User: What does the starting design look like, and how does it sit on its target?
The target is a DUF6878 family protein from Roseobacteraceae, possibly a single domain of it: MTSERHQRQPKGEVKATGTTEVIIPKAPDWAKINARWEAEREKTRERLRVVRAELLAALRALGVQEIEGQYDGYADSGNVQGIAVTPVGVTLGGLENRLEDFIWGMAHDLHPGFEINDGGEGALIWNVVEDRIDVAHAELYTARNEYSHEDI
The starting design is a 64-residue minibinder: SRELRMALMGVFKPLKELLKRLEAQYAASSSKEEREGLKVAINVVRYFMLLTYKEIMALKKAEQ

Predicted structure:
Amino acid sequence: MTSERHQRQPKGEVKATGTTEVIIPKAPDWAKINARWEAEREKTRERLRVVRAELLAALRALGVQEIEGQYDGYADSGNVQGIAVTPVGVTLGGLENRLEDFIWGMAHDLHPGFEINDGGEGALIWNVVEDRIDVAHAELYTARNEYSHEDI
Amino acid sequence: SRELRMALMGVFKPLKELLKRLEAQYAASSSKEEREGLKVAINVVRYFMLLTYKEIMALKKAEQ
Repeated sequence: MTSERHQRQPKGEVKATGTTEVIIPKAPDWAKINARWEAEREKTRERLRVVRAELLAALRALGVQEIEGQYDGYADSGNVQGIAVTPVGVTLGGLENRLEDFIWGMAHDLHPGFEINDGGEGALIWNVVEDRIDVAHAELYTARNEYSHEDI
Repeated sequence: SRELRMALMGVFKPLKELLKRLEAQYAASSSKEEREGLKVAINVVRYFMLLTYKEIMALKKAEQ
């Protein structure tokens, strides 16, 4: 390296003699890591778009106008607690599991890992007629109320 | 192992806190250059959270 670069030299050595150099660790390739994240995100969103289109067609065929799925998670797991259907009385005909997986996937795409530790909760509302999805999401945290009792 | 899974869950919390700080800085910034840098930092943290999450889930499944 040196310059002479380095060496100048034949020799195996090629560490500079008599000079102390600061060795800086190799920095991660942040652009490559960012590109990996973008690729993972797009792969997830493409899968969700395909499932959305399939579920939308099935929901419309059943006469569903709106669904609301509530979800929550805590520690290291969670699920969709239930699905409310409008109009009342329309059955989902076995779509429940696919809808729950889709709702969970959407919430996780928006807030990855929201269920880990203190957790989170929310609701997905799908206007099937307009094909519009709204999500309301909350993440929880632990707070402390401190008390002190003296000379008791 | 269960010890490793609990350690990874412990790492997830500061990653999430860092993400929240970066997102707040991004929202408050009017500098195009600063916003571009924050966007990369945010995506890097999100990727590390994704990798951590996947490992937590794999370890949880192996414990069952």

Model: Every structure and outcome here is a prediction, untested by experiment. The binder has two helices. On the first, M9 and F12 rest against the target loop around I116, while R5 and K16 form salt bridges with target D76 and E139. On the second, N43, V44, Y47, F48 and L50 line the target helix bearing W30, I33 and W37. Further along, binder Y53 hydrogen-bonds to target H108 and E115, and K60 reaches target D76.

User: What do M9K and N43G do in the first round?

Model: Predicted binding is improved, and both carry forward into the running best. Binder K9 gives up methionine's contacts with target A75 and I116, but keeps the backbone hydrogen bond to N117 and forms a salt bridge with D76, as binder K60 loses its own. G43 sheds hydrogen bonds to target N34 and W37. Lysine suits the acidic site and glycine may let the helices settle together, though neither change is tested alone.

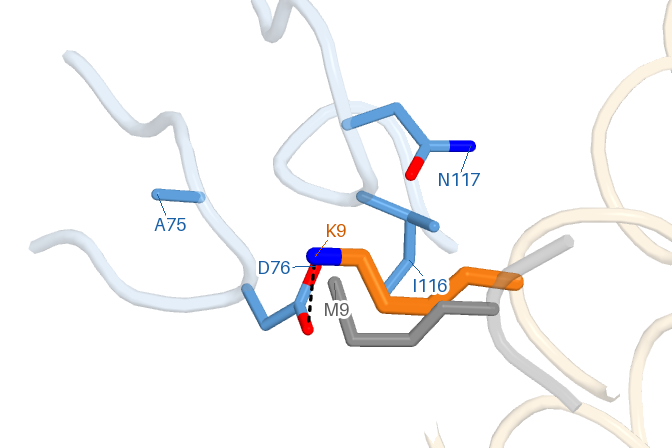
M9K near target A75, D76, I116 and N117, with the old side chain gray, the new one orange and target residues blue. Throughout, dashed lines are the polar contacts of just the one model drawn; only those that persist from model to model count as bonds in the text.

User: How about R46G, I56F and K60N?

Model: They rank far worse than the running best. Binder R46 lay against target W37, I56 against I116 and K60 against D76. The variant cannot be placed reliably, so its new contacts are unknown.

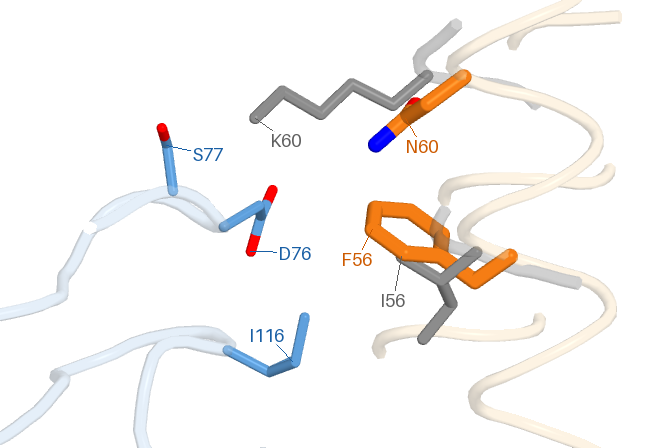
I56F and K60N beside target D76, S77 and I116.

User: What comes of Y47F with F48I?

Model: Predicted binding is sharply reduced. Binder F47 retains tyrosine's contacts with target I33, R36 and W37, but I48 loses phenylalanine's hold on W30 and I33. The shorter side chain probably cannot reach that hydrophobic patch, although the missing hydroxyl at 47 may also matter.

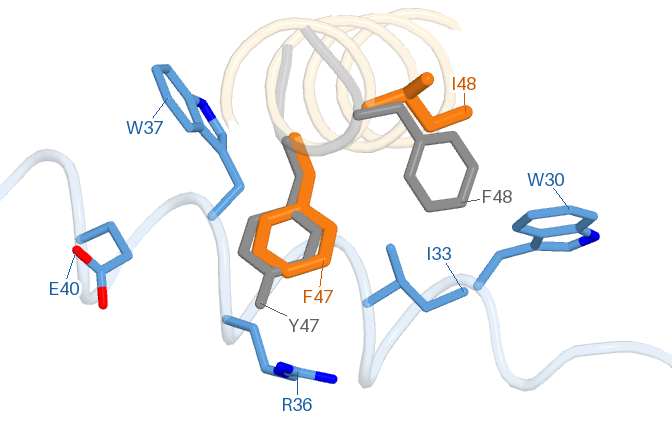
Y47F and F48I with target W30, I33, R36 and W37.

User: And K20E with L50M?

Model: This pair is predicted to diminish binding. Binder K20 formed a salt bridge with target E139, where glutamate now brings a like charge and probably repulsion. M50 still meets target W37 but loses E40, and binder V44 and Y47 slip off target I33 and R36.

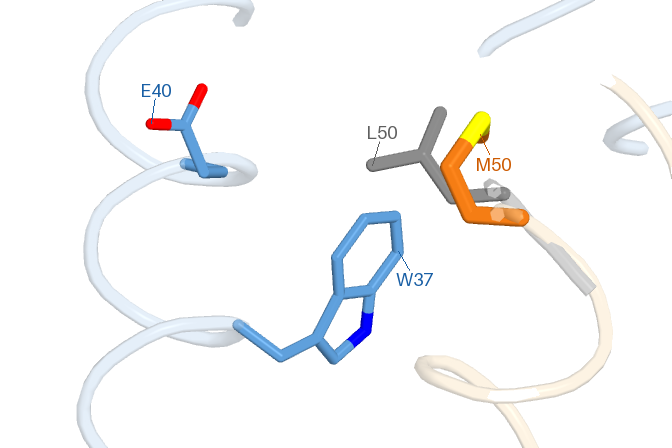
L50M next to target W37 and E40.

User: What happens with F12H and G43N?

Model: The design ranks worse. Binder H12 keeps target I116 but loses G113. Where glycine only grazed the target, N43 hydrogen-bonds to N34 and E38, yet binder V40 and F48 leave target W30. The new polar contacts may come at the expense of hydrophobic ones.

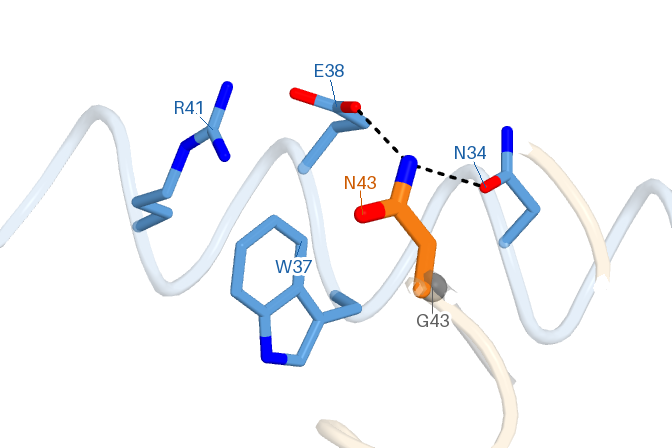
G43N among target N34, W37, E38 and R41.

User: How do K9Y, F12Y and Y47R fare?

Model: Predicted binding is greatly reduced. No dependable binding arrangement emerges, leaving the cause open. The changes remove the charge that binder K9 offered target D76, add a hydroxyl near G113 and I116, and replace the ring lying across I33 and W37 with a charged chain.

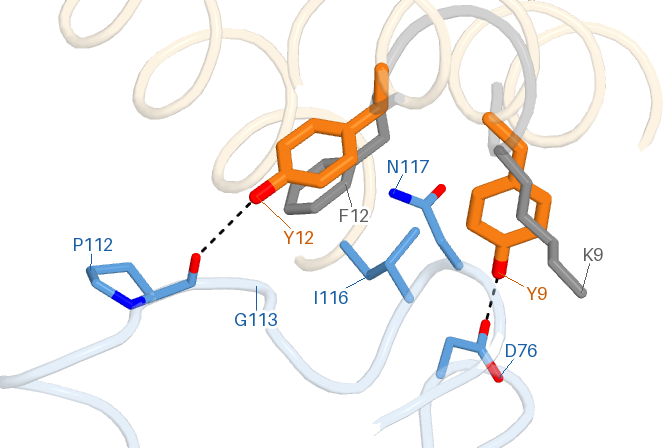
K9Y and F12Y by target D76, G113, I116 and N117.

User: What about K20R, G43S and R46H?

Model: Together they rank far worse. Binder R20 stays positive but loses the salt bridge to target E139. S43 gains hydrogen bonds to target N34, E38 and W37, and H46 keeps W37 while adding R41. Meanwhile binder V40, V44 and Y47 lose target W30, I33 and R36, respectively, suggesting a poorer fit between the helices.

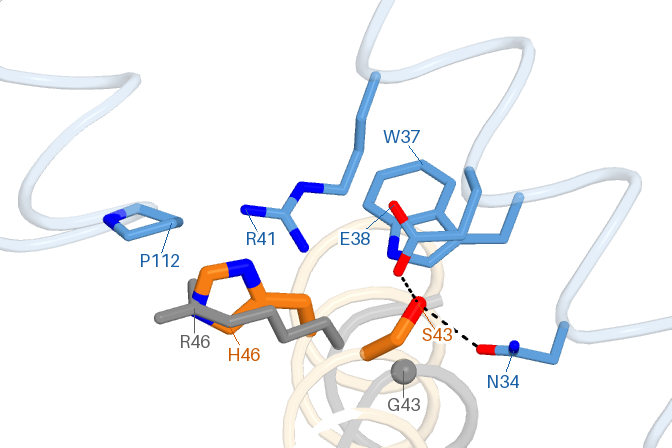
R46H and G43S near target N34, W37, E38 and R41.

User: What is the effect of K13P with K20R?

Model: Predicted binding is reduced. Binder position 13 only brushes target N117 either way, but proline can distort a helix. R20 again misses the salt bridge to target E139. Either could be responsible.

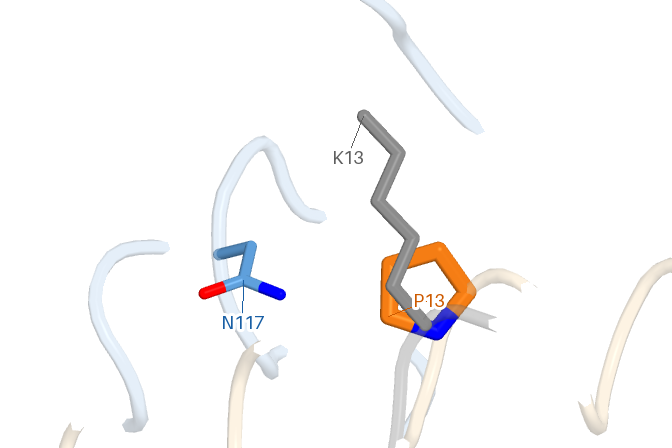
K13P beside target N117.

User: And V40Q with M57N?

Model: They are predicted to diminish binding severely. Binder V40 sat against target W30 and M57 against D76. Polar amides may suit those spots poorly, but the variant's placement is too uncertain to tell.

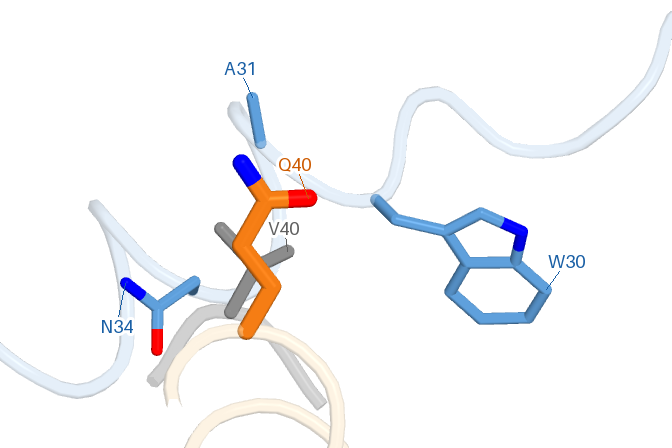
V40Q near target W30, A31 and N34.

User: Where do F12H, V40S and R46I land?

Model: They rank far worse. Binder H12 loses target G113, S40 leaves W30 and I46 leaves W37. Binder Y47 shifts from target R36 toward W30, while V44 and L50 lose target I33 and E40. Weaker packing along the target helix is a plausible cause.

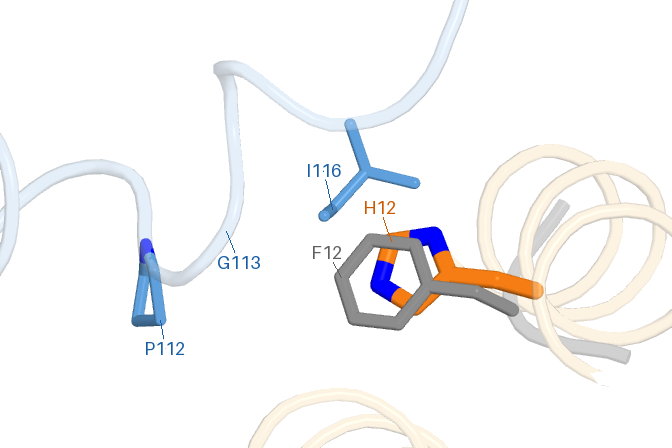
F12H with target P112, G113 and I116.

User: What do F12M, K16R and K39N give?

Model: Predicted binding is essentially unchanged, and the running best stays. Binder M12 keeps target I116 but loses G113. R16 trades the salt bridge with target E139 for hydrogen bonds to N117 and the backbone of G113 and I116, perhaps compensating. Binder position 39 remains peripheral.

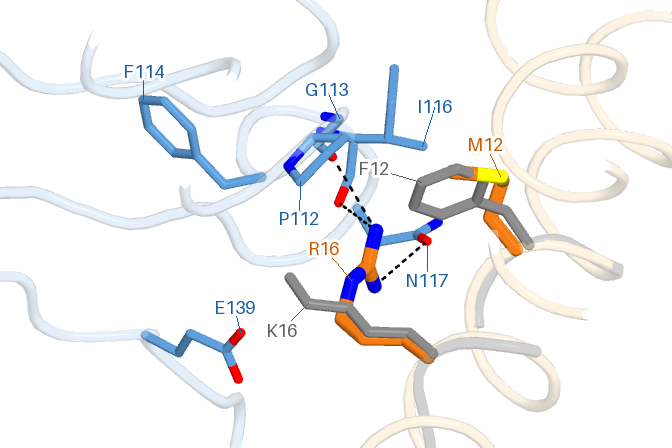
K16R and F12M around target G113, I116, N117 and E139.

User: How about R5K, K20Q and K60R?

Model: This round ranks worse. Binder K5, shorter than arginine, loses the salt bridge to target D76, and neutral Q20 loses the one to E139. R60 keeps the hydrogen bond to the target D76 backbone and adds S77, but binder M57 leaves D76. The lost charge pairs probably outweigh the gain.

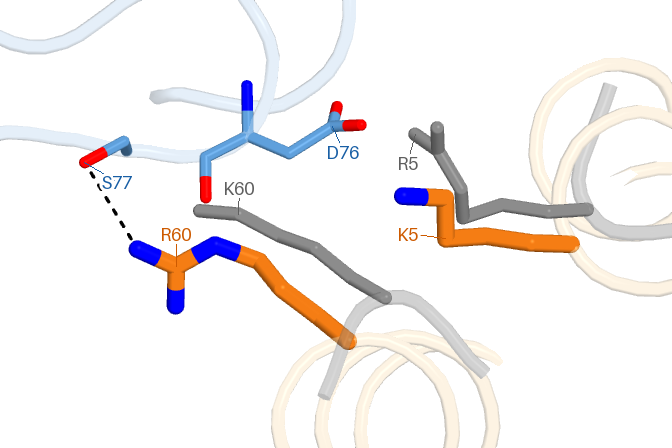
K60R and R5K beside target D76 and S77.

User: What follows from K9H and K60Q?

Model: Predicted binding is reduced. Binder H9 touches target I116 and offers D76 a hydrogen bond in place of a salt bridge. Q60 still touches target D76 but loses the hydrogen bond to its backbone. Both changes withdraw positive charge from an aspartate, a likely cost.

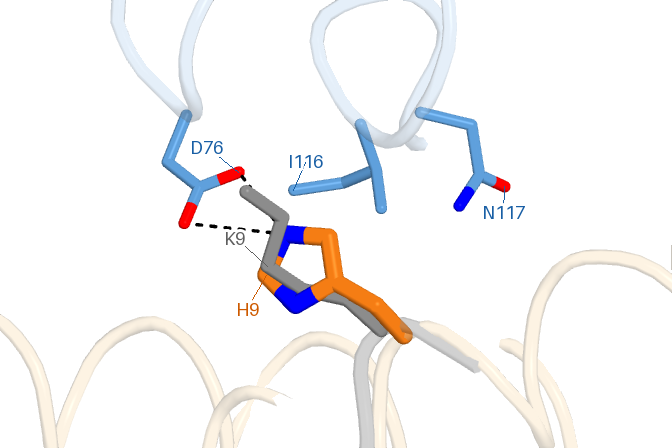
K9H near target D76, I116 and N117.

User: What about P14T, Y26R and R46Q?

Model: They are predicted to boost binding, and all three join the running best. Binder Q46 lies against target W37, as arginine did, and adds a hydrogen bond to it. It also removes a positive charge near target R41. Binder positions 14 and 26 make no lasting target contact before or after, though replacing proline may steady the first helix. The credit cannot be divided.

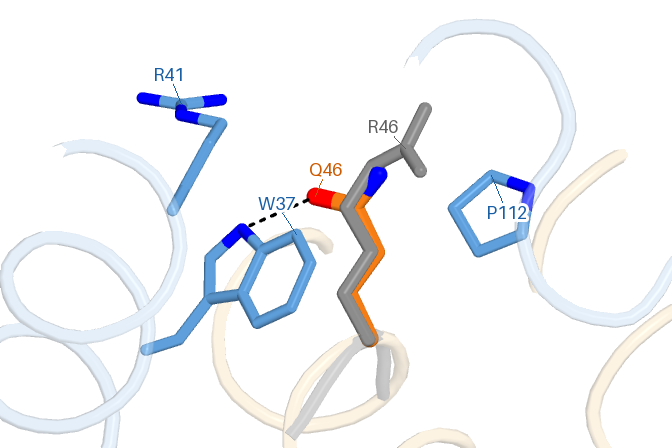
R46Q with target W37, R41 and P112.

User: How do G43S, V44I and L50Y compare?

Model: They rank worse than the new running best. Binder S43 hydrogen-bonds to target N34, and Y50 keeps leucine's contacts while adding a hydrogen bond to target E40. However, I44 retains only target W30, losing I33 and N34, and binder V40 leaves W30. Extra bulk may hold the helices apart.

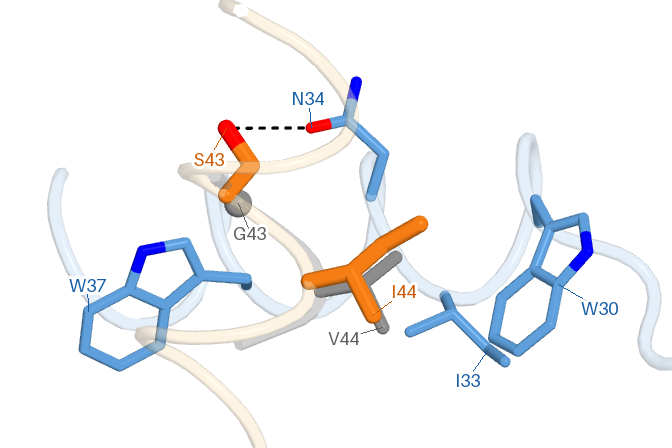
V44I and G43S against target W30, I33, N34 and W37.

User: And K32P, G43N and Q46G?

Model: Predicted binding is reduced. Binder P32, like the lysine, stays clear of the target, but may strain its own helix. N43 hydrogen-bonds to target N34 and E38, while G46 gives up the hydrogen bond and most of the contact with W37. Binder V40, F48 and L50 lose target W30, I33 and E40, again suggesting looser packing.

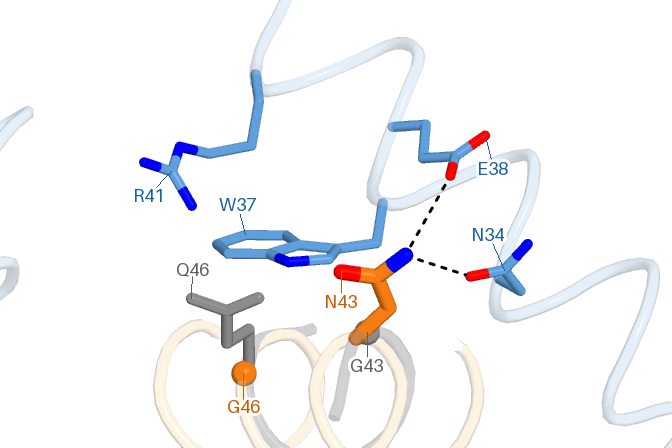
G43N and Q46G near target N34, W37, E38 and R41.

User: Which design is best overall?

Model: The one carrying M9K, P14T, Y26R, N43G and R46Q ranks far better than the start, with a confidently predicted interface.
Its sequence is: SRELRMALKGVFKTLKELLKRLEAQRAASSSKEEREGLKVAIGVVQYFMLLTYKEIMALKKAEQ

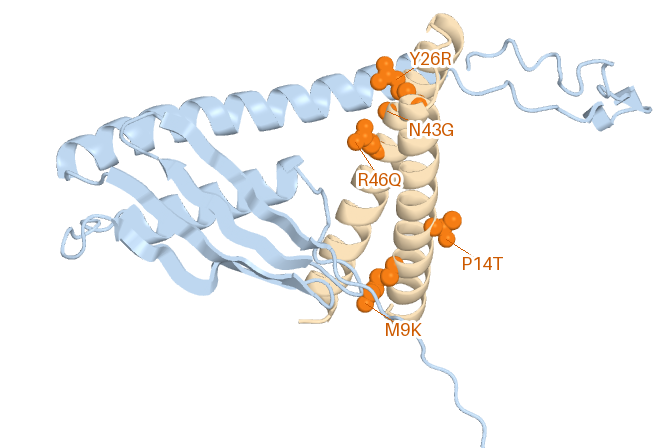
The final complex, with the target pale blue, the binder pale orange and side chains that differ from the start as orange spheres.

User: What does this target want from a binder?

Model: The predictions favor close hydrophobic packing along target W30, I33 and W37, supplied by binder V40, V44, Y47, F48 and L50, with a polar, uncharged Q46 beside W37. They also favor glycine at binder position 43. Every variant restoring a side chain there gains hydrogen bonds, loses the V40 contact with target W30 and ranks worse, though always alongside other changes.

Around target I116, the favored design has hydrophobic binder F12 and I56, plus Y53, never varied, bonding to target H108 and E115. Methionine at 12 appears tolerable alongside K16R and K39N. The acidic sites suit positive side chains: binder R5, K9 and K60 at target D76, and K16 and K20 at E139.

The predictions argue against neutralizing or reversing those charges, and even R5K and K20R lose their salt bridges. They also discourage shortening binder F48, making position 40 polar or adding helical prolines. Since every round combines changes, each single-position preference remains an inference.